# Changing an antibody's loops against the chaperone NapD

The target was the chaperone NapD from Gammaproteobacteria: MSIAGVLVHTRPERIDAVRTQLTQLPGVEIHAVTPEGKLVVTVEEDDERMTGETVMHMYDIDGVLSAAMIYHHFENDAAEQEASL

The starting antibody Fv, with heavy (HC) and light (LC) chains each numbered sequentially: VH: EVQLVESGGGVVQPGGSLRLSCAVSGFTVSDYFMHWVRQAPGKGLDWVSLISAKEDSTYYADSVKGRFTISRDSSKNSLYLQMNSLRTEDTALYYCAKALSSSLLFFGTGLDIWGQGTMVTVSS VL: DIQMTQSPSSLSASVGDRVTITCRASQSIDKSLNWYQQKPGKAPKLLIYVASKLQSGVPSRFSGSGSGTDFTLTISSLQPEDFATYYCQQSLFIPATFGPGTKVDIK

Structure prediction before any mutation:
Amino acid sequence: MSIAGVLVHTRPERIDAVRTQLTQLPGVEIHAVTPEGKLVVTVEEDDERMTGETVMHMYDIDGVLSAAMIYHHFENDAAEQEASL
Amino acid sequence: EVQLVESGGGVVQPGGSLRLSCAVSGFTVSDYFMHWVRQAPGKGLDWVSLISAKEDSTYYADSVKGRFTISRDSSKNSLYLQMNSLRTEDTALYYCAKALSSSLLFFGTGLDIWGQGTMVTVSS
Amino acid sequence: DIQMTQSPSSLSASVGDRVTITCRASQSIDKSLNWYQQKPGKAPKLLIYVASKLQSGVPSRFSGSGSGTDFTLTISSLQPEDFATYYCQQSLFIPATFGPGTKVDIK
């Protein structure tokens, strides 16, 4: 189990379209959207590689200006039940 | 013990200014998104402002934008709301509140700790 | 801005009744909906976050459900201490708008 926090920045007029595309990616949830076009996103996948691939796909979304991983937590098994900060 | 204590409320005339303080104990003020929420007598809750964890990004309700300024001072572990150009419709009990403990940098998981509020009355 | 509405604006119910309060957002907020209880003269108390997650220390008779635009707070068996006003709040977008509140009175 792997969880990454990602700060996605998009043009303000593209928020709805980018939000729609982000939610189609595996394991993605959006937690906050600011008026200037920042989206706070988590990606939860089975392993670190799958999480990394999903984060890389965010760069390909039309209207995304940047996507920066702001934290990453993973575990070899489901032994850890909560994300680290 | 986690606690938020507001102060600085009072009675002012329209056009006046007040600075509200929120003393934080039991956690570091810069580790969480912090909010101001107000409630006019007999009315509902009205979101006012927030300041982000770590980055000091600030956001305001349209009704107060340009007149109110949220800030914090990590050395005093305190949150502030500077209120300028006050109007009668700003009369309310002002709460500070902490966003729920989160593993992420977002404002919106719920407000789990509230102060008891400080009253601001704007009247001529 | 996201408009939040609540229904009903007030209700009266007997101890033991099942009480349902609804909240509607003007556009989808996914599951970013919180519920608060406020008793007269007191600060609001968080009951539920992320639409359905129960805050620590909140009795299990409280539950939340919904996603998108329509959300429900349910009290499965109303108790005398549940006499309060209940607010929903969306927390996906800024401003983090509250609903107008639902006052619950005990008959």

All structures and binding changes here were computed predictions, not laboratory observations.

## 1. HC S102Q and F106P

In the starting template's CDR-H3, HC Ser102 had no steady contact, while HC Phe106 lay against NapD His31 and Val40. Predicted binding was reduced. The mutant could not be placed reliably; proline may have cost aromatic packing or constrained the loop.

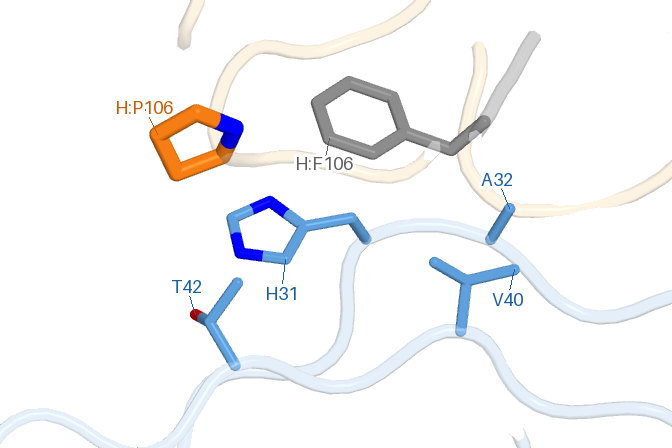
HC F106P overlaid on the template's pose near His31, Ala32 and Val40, with the old side chain gray, the new one orange and NapD residues blue. The close-ups each come from a single predicted structure, whose polar contacts are dashed; the discussion ignores those that don't recur across predictions.

## 2. HC S103N and LC F93I

HC Ser103 made no lasting contact, and LC Phe93 in CDR-L3 rested on NapD Arg19 and Val33. Together these changes were expected to hurt. No dependable pose emerged, though losing a flat ring beside arginine was one plausible cause.

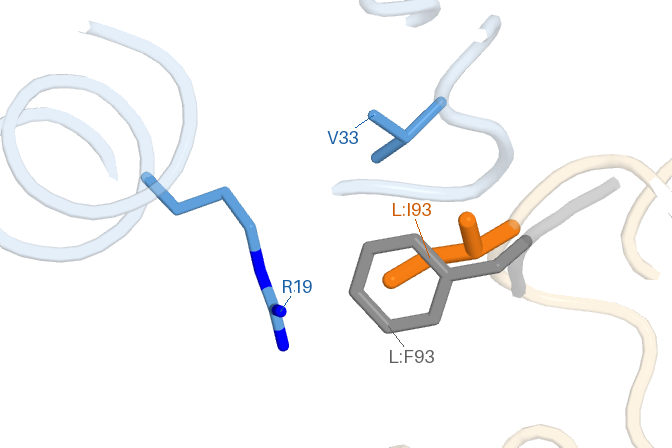
LC F93I beside NapD Arg19 and Val33.

## 3. HC L105D and LC L92I

HC Leu105 touched NapD Ile70. LC Leu92 covered NapD Ile30, Ala32 and Val33, with a backbone hydrogen bond to Val33. Predicted affinity was lower, and the pose uncertain. Either a charge beside Ile70 or isoleucine's different branching could have spoiled the fit.

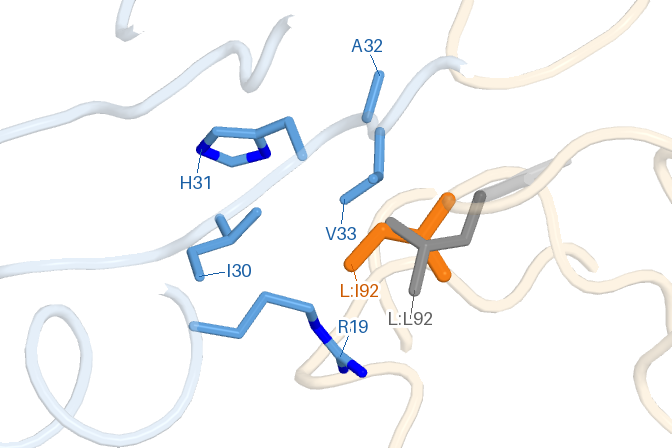
LC L92I with NapD Arg19 and Ile30 through Val33.

## 4. LC S28A, D30T, S32D and L92R

In CDR-L1, Ser28 made a backbone hydrogen bond with NapD Arg19, and LC Asp30 formed a salt bridge to it. LC Ser32 grazed NapD Ile30 and His31, while LC Leu92 covered that strand. The mutant was predicted to destabilize the complex. Its position was unresolved, but removing an acid and adding a positive charge near NapD Arg19 probably worked against it.

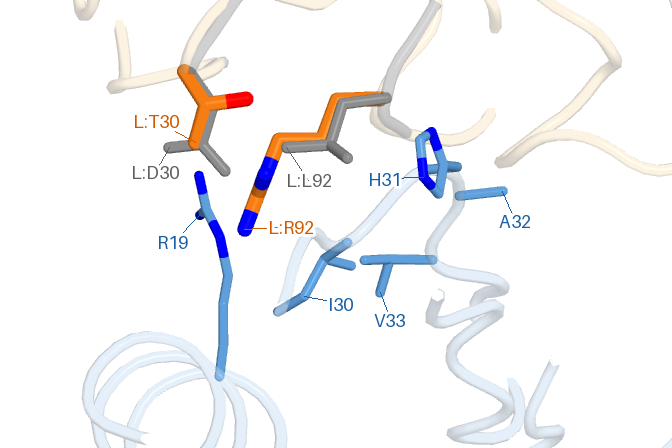
LC L92R and D30T overlaid on the template's pose, with NapD Arg19 and Ile30 through Val33.

## 5. HC L104H and LC F93L

HC Leu104 had no stable contact, whereas LC Phe93 met NapD Arg19 and Val33. The pair was predicted to impair binding and gave no trustworthy pose. Both mutants lacking the LC Phe93 ring had now lost ground, although each carried another change.

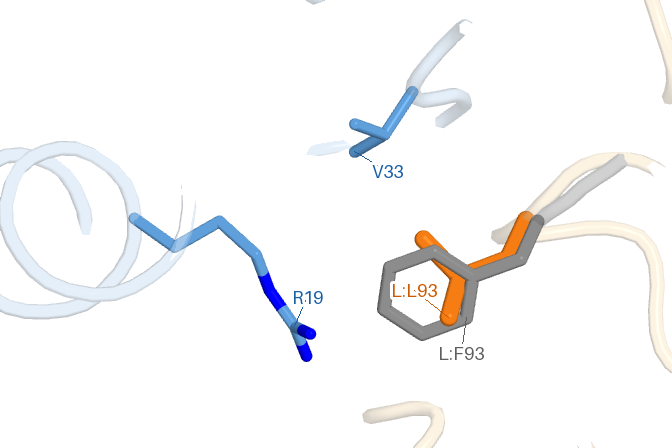
LC F93L near NapD Arg19 and Val33.

## 6. HC L104I and G108F, LC D30E and L92F

HC Leu104 and Gly108 lacked steady contacts, LC Asp30 paired with NapD Arg19, and LC Leu92 lay along NapD Ile30, Ala32 and Val33. Predicted affinity was higher, and this mutant became the template.

In a shifted pose, LC Phe92 kept leucine's contacts and added NapD Arg19 and His31. LC Glu30 preserved the salt bridge, and LC Ser32 gained a hydrogen bond to the NapD His31 backbone. HC Ile104 and Phe108 only brushed the target, while HC Phe106 left NapD His31 and LC Phe93 left NapD Arg19. Broader coverage by LC Phe92 may have helped, but this mutant did not isolate it.

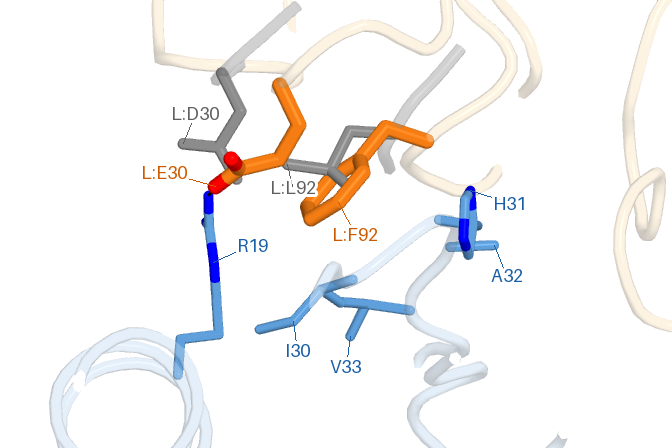
LC L92F and D30E with NapD Arg19 and Ile30 through Val33.

## 7. HC F106G and LC S91T

HC Phe106 by now had no steady partner, and LC Ser91 skimmed NapD His31 and Ala32. Predicted binding was improved, so both changes were carried forward.

Neither new residue added contacts, but the pose moved. HC Ile104 reached NapD Val6, HC Leu105 reached NapD Leu85 and HC Phe107 reached NapD Thr34, while LC Ser28 lost its hydrogen bond. Flexible glycine may have let CDR-H3 settle closer.

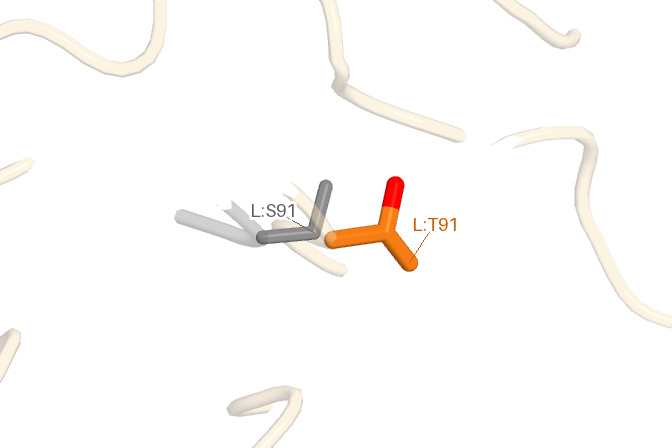
LC S91T, with no NapD residue close enough to draw.

## 8. HC F107I and F108M, LC E30L and S32Q

HC Phe107 touched NapD Ala32, Thr34 and Val40, and HC Phe108 touched NapD His31, Val40 and Leu85. LC Glu30 held the salt bridge and LC Ser32 the hydrogen bond. Predicted affinity was far lower. No reliable pose remained, and the loss could have come from the missing rings, the altered polar groups or both.

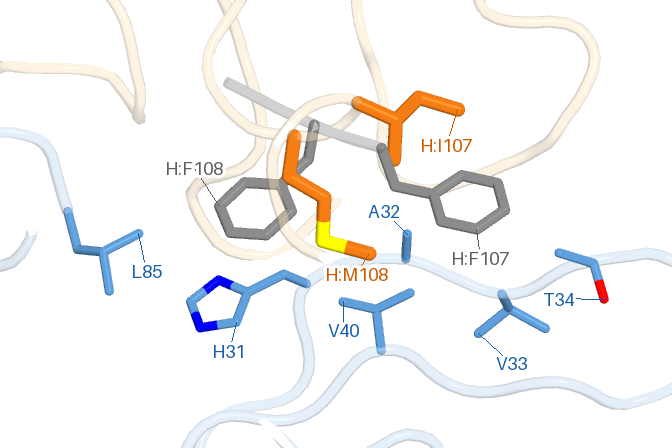
HC F108M and F107I overlaid on the template's pose, with NapD His31, Ala32, Thr34, Val40 and Leu85.

## 9. HC L105I and LC S32P

HC Leu105 sat against NapD Tyr71 and Leu85, and LC Ser32 bonded to the NapD His31 backbone. These changes were expected to hurt badly. The pose was undetermined, but proline cannot donate a hydrogen bond and may also have distorted CDR-L1.

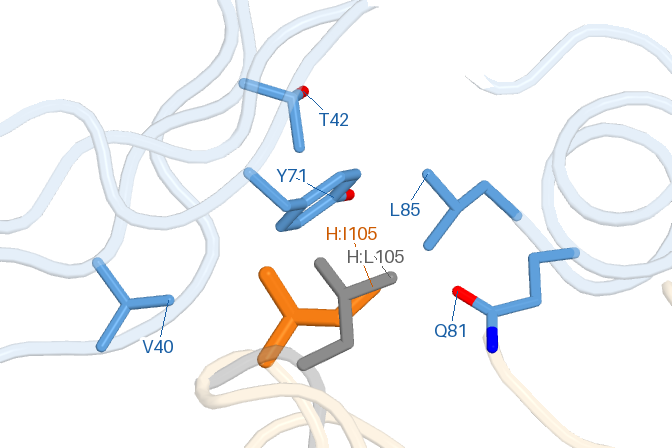
HC L105I overlaid on the template's pose near NapD Val40, Tyr71 and Leu85.

## 10. HC I104V

HC Ile104 occupied a hydrophobic patch formed by NapD Gly5, Val6, Leu7, Val40 and Ile70. With valine, predicted binding was reduced. The pose shifted and the shorter side chain merely grazed NapD Ile70, suggesting that it was too small for the patch.

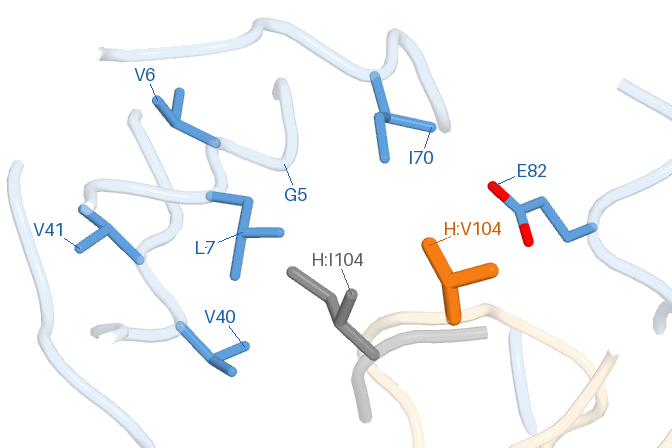
HC I104V among NapD Gly5, Val6, Leu7, Val40 and Ile70.

## 11. HC Y59K

HC Tyr59, in CDR-H2, lay across NapD Thr34, Pro35 and Glu36 and hydrogen-bonded to Glu36. Lysine was predicted to destabilize the complex severely. No clear pose was found; a possible charge pair with NapD Glu36 apparently could not replace the ring and its hydroxyl.

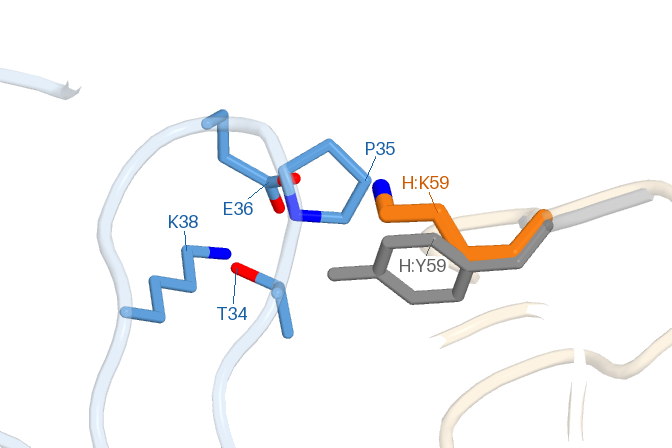
HC Y59K overlaid on the template's pose beside NapD Thr34, Pro35, Glu36 and Lys38.

## 12. HC Y59L

This mutant replaced the same tyrosine on the NapD Thr34–Glu36 stretch with leucine. Predicted affinity was much lower, again without a settled pose. Neither charge nor hydrophobicity alone sufficed, so the site probably favored tyrosine's combination of flat surface and hydrogen bonding.

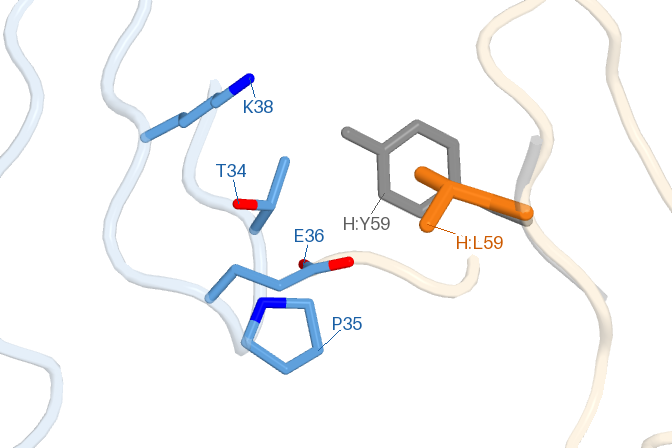
HC Y59L beside NapD Thr34, Pro35, Glu36 and Lys38.

## 13. HC I104M and L105I

HC Ile104 covered the patch around NapD Val6, and HC Leu105 met NapD Tyr71 and Leu85. The changes were predicted to impair binding. After a shift in pose, HC Met104 retained only NapD Ile70, while HC Ile105 touched NapD Val40 and Tyr71. Flexible methionine may have filled the patch poorly, though either change could have moved the loop.

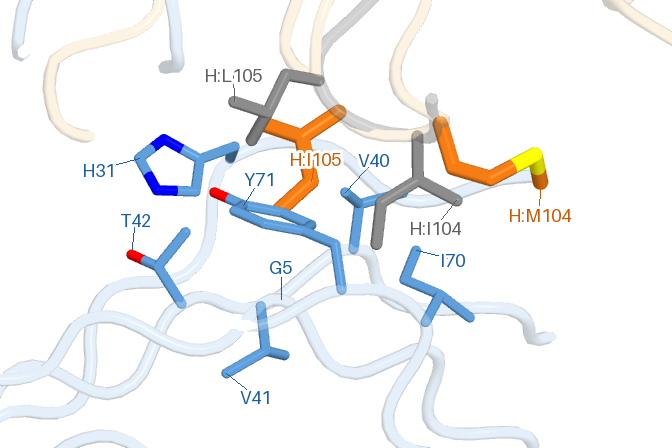
HC I104M and L105I with NapD Gly5, Val40, Ile70 and Tyr71.

## 14. HC L105M and F108L

HC Leu105 and Phe108 both touched NapD Leu85; the former also met NapD Tyr71, the latter NapD His31 and Val40. Predicted binding was sharply reduced. The pose changed, with HC Met105 moving to NapD Thr42 and Phe74 and HC Leu108 lying on NapD His31 and Ala32. Losing their hold on NapD Val40, Tyr71 and Leu85 likely contributed.

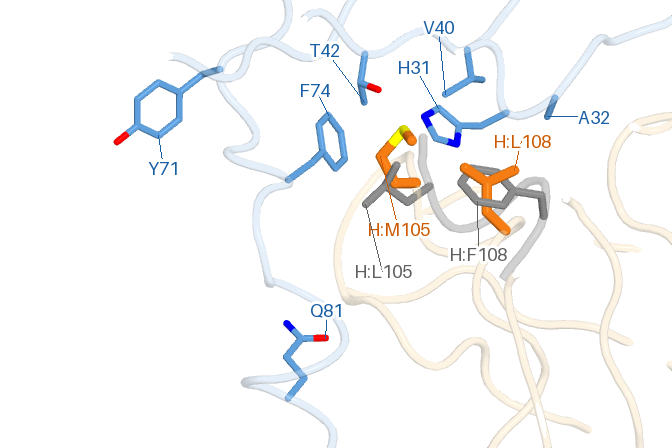
HC L105M and F108L with NapD His31, Ala32, Val40, Thr42, Tyr71 and Phe74.

## 15. HC I104F

The template's HC Ile104 still contacted NapD Gly5, Val6, Leu7, Val40 and Ile70. Phenylalanine was predicted to stabilize the complex, and the mutant became the template. The ring touched the same residues, so it probably filled the patch more completely. Nearby, HC Leu105 traded NapD Leu85 for His72.

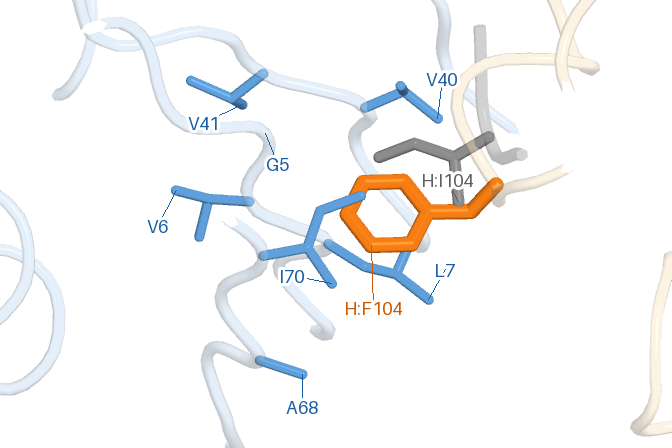
HC I104F among NapD Gly5, Val6, Leu7, Val40 and Ile70.

## 16. HC T109E and LC A96F

HC Thr109 brushed NapD Phe74, and LC Ala96 had no steady contact. The pair was expected to help and was kept. Neither new residue touched NapD consistently, so direct contacts did not explain the gain. The pose did shift, bringing HC Ser103, Phe104 and Leu105 onto NapD Tyr71, which suggested an indirect effect.

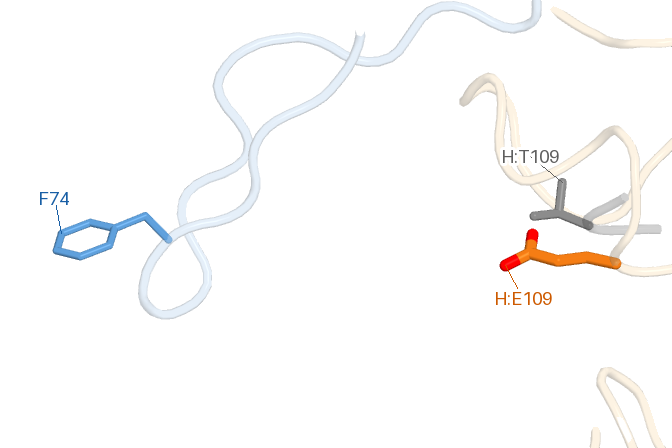
HC T109E near NapD Phe74.

## 17. LC F92I

LC Phe92 spanned NapD Arg19 and Ile30 through Val33. With isoleucine, predicted affinity was far lower. The backbone bond to NapD Val33 survived, but packing shrank to NapD Ala32. This isolated change suggested that the ring's broad coverage mattered and the backbone bond alone was insufficient.

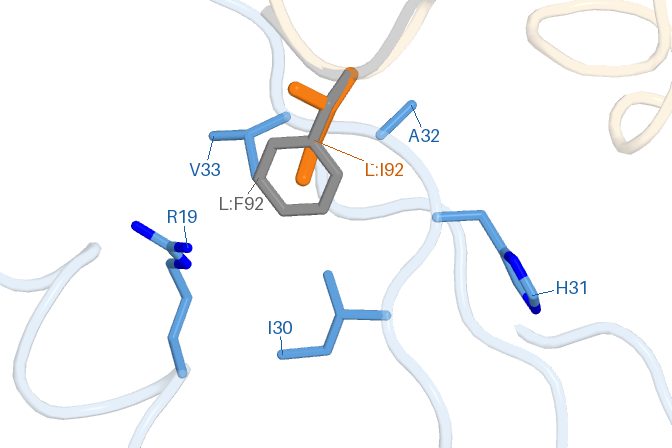
LC F92I with NapD Arg19 and Ile30 through Val33.

## 18. HC A53M and LC S32A

HC Ala53 in CDR-H2 nestled against NapD Ala83, their backbones hydrogen-bonded, and LC Ser32 bonded to the NapD His31 backbone. The mutant was predicted to impair binding greatly. HC Met53 made no steady contact, perhaps because it was too bulky, and LC Ala32, lacking a hydroxyl, only grazed NapD His31. Either loss could have been responsible.

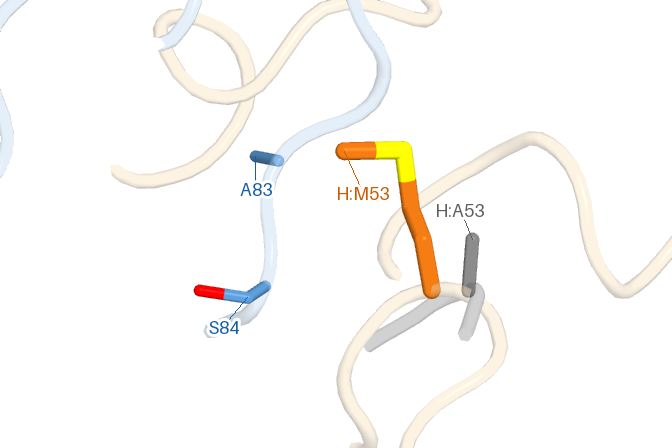
HC A53M near NapD Ala83 and Ser84.

## The resulting design

Mutant 16 was the best overall, with a confidently modelled interface and predicted binding far better than at the start. It carried HC L104F, F106G, G108F and T109E, with LC D30E, S91T, L92F and A96F.

Its sequence was: VH: EVQLVESGGGVVQPGGSLRLSCAVSGFTVSDYFMHWVRQAPGKGLDWVSLISAKEDSTYYADSVKGRFTISRDSSKNSLYLQMNSLRTEDTALYYCAKALSSSFLGFFEGLDIWGQGTMVTVSS VL: DIQMTQSPSSLSASVGDRVTITCRASQSIEKSLNWYQQKPGKAPKLLIYVASKLQSGVPSRFSGSGSGTDFTLTISSLQPEDFATYYCQQTFFIPFTFGPGTKVDIK

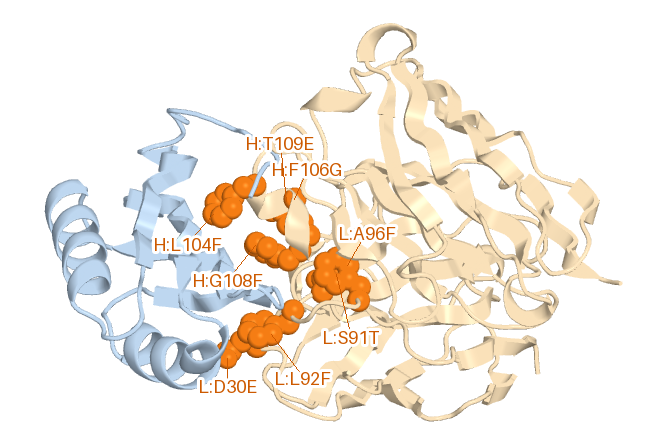
The final complex, with NapD pale blue, the antibody pale orange and side chains that differ from the start as orange spheres.

## What NapD wanted from a binder

The predictions favored aromatic rings at the positions tested by single changes: HC Phe104 on the patch around NapD Val6, Val40 and Ile70; LC Phe92 along NapD Arg19 and Ile30–Val33; and HC Tyr59 against NapD Thr34 and Glu36.

Evidence from combined changes was less direct. It favored phenylalanine at HC 107 and 108 over NapD's strands, leucine at HC 105 against NapD Tyr71, and alanine at HC 53 beside NapD Ala83. It also favored an acid at LC 30 for NapD Arg19 and serine at LC 32 for the NapD His31 backbone. In the final model, HC Phe33, Lys54 and Ser102 helped hold NapD's C-terminal tail, though these contacts were not tested individually.

The predictions argued against trading the interface rings for aliphatic or charged side chains, shrinking HC 104, or giving up the light chain's salt bridge and serine hydrogen bond.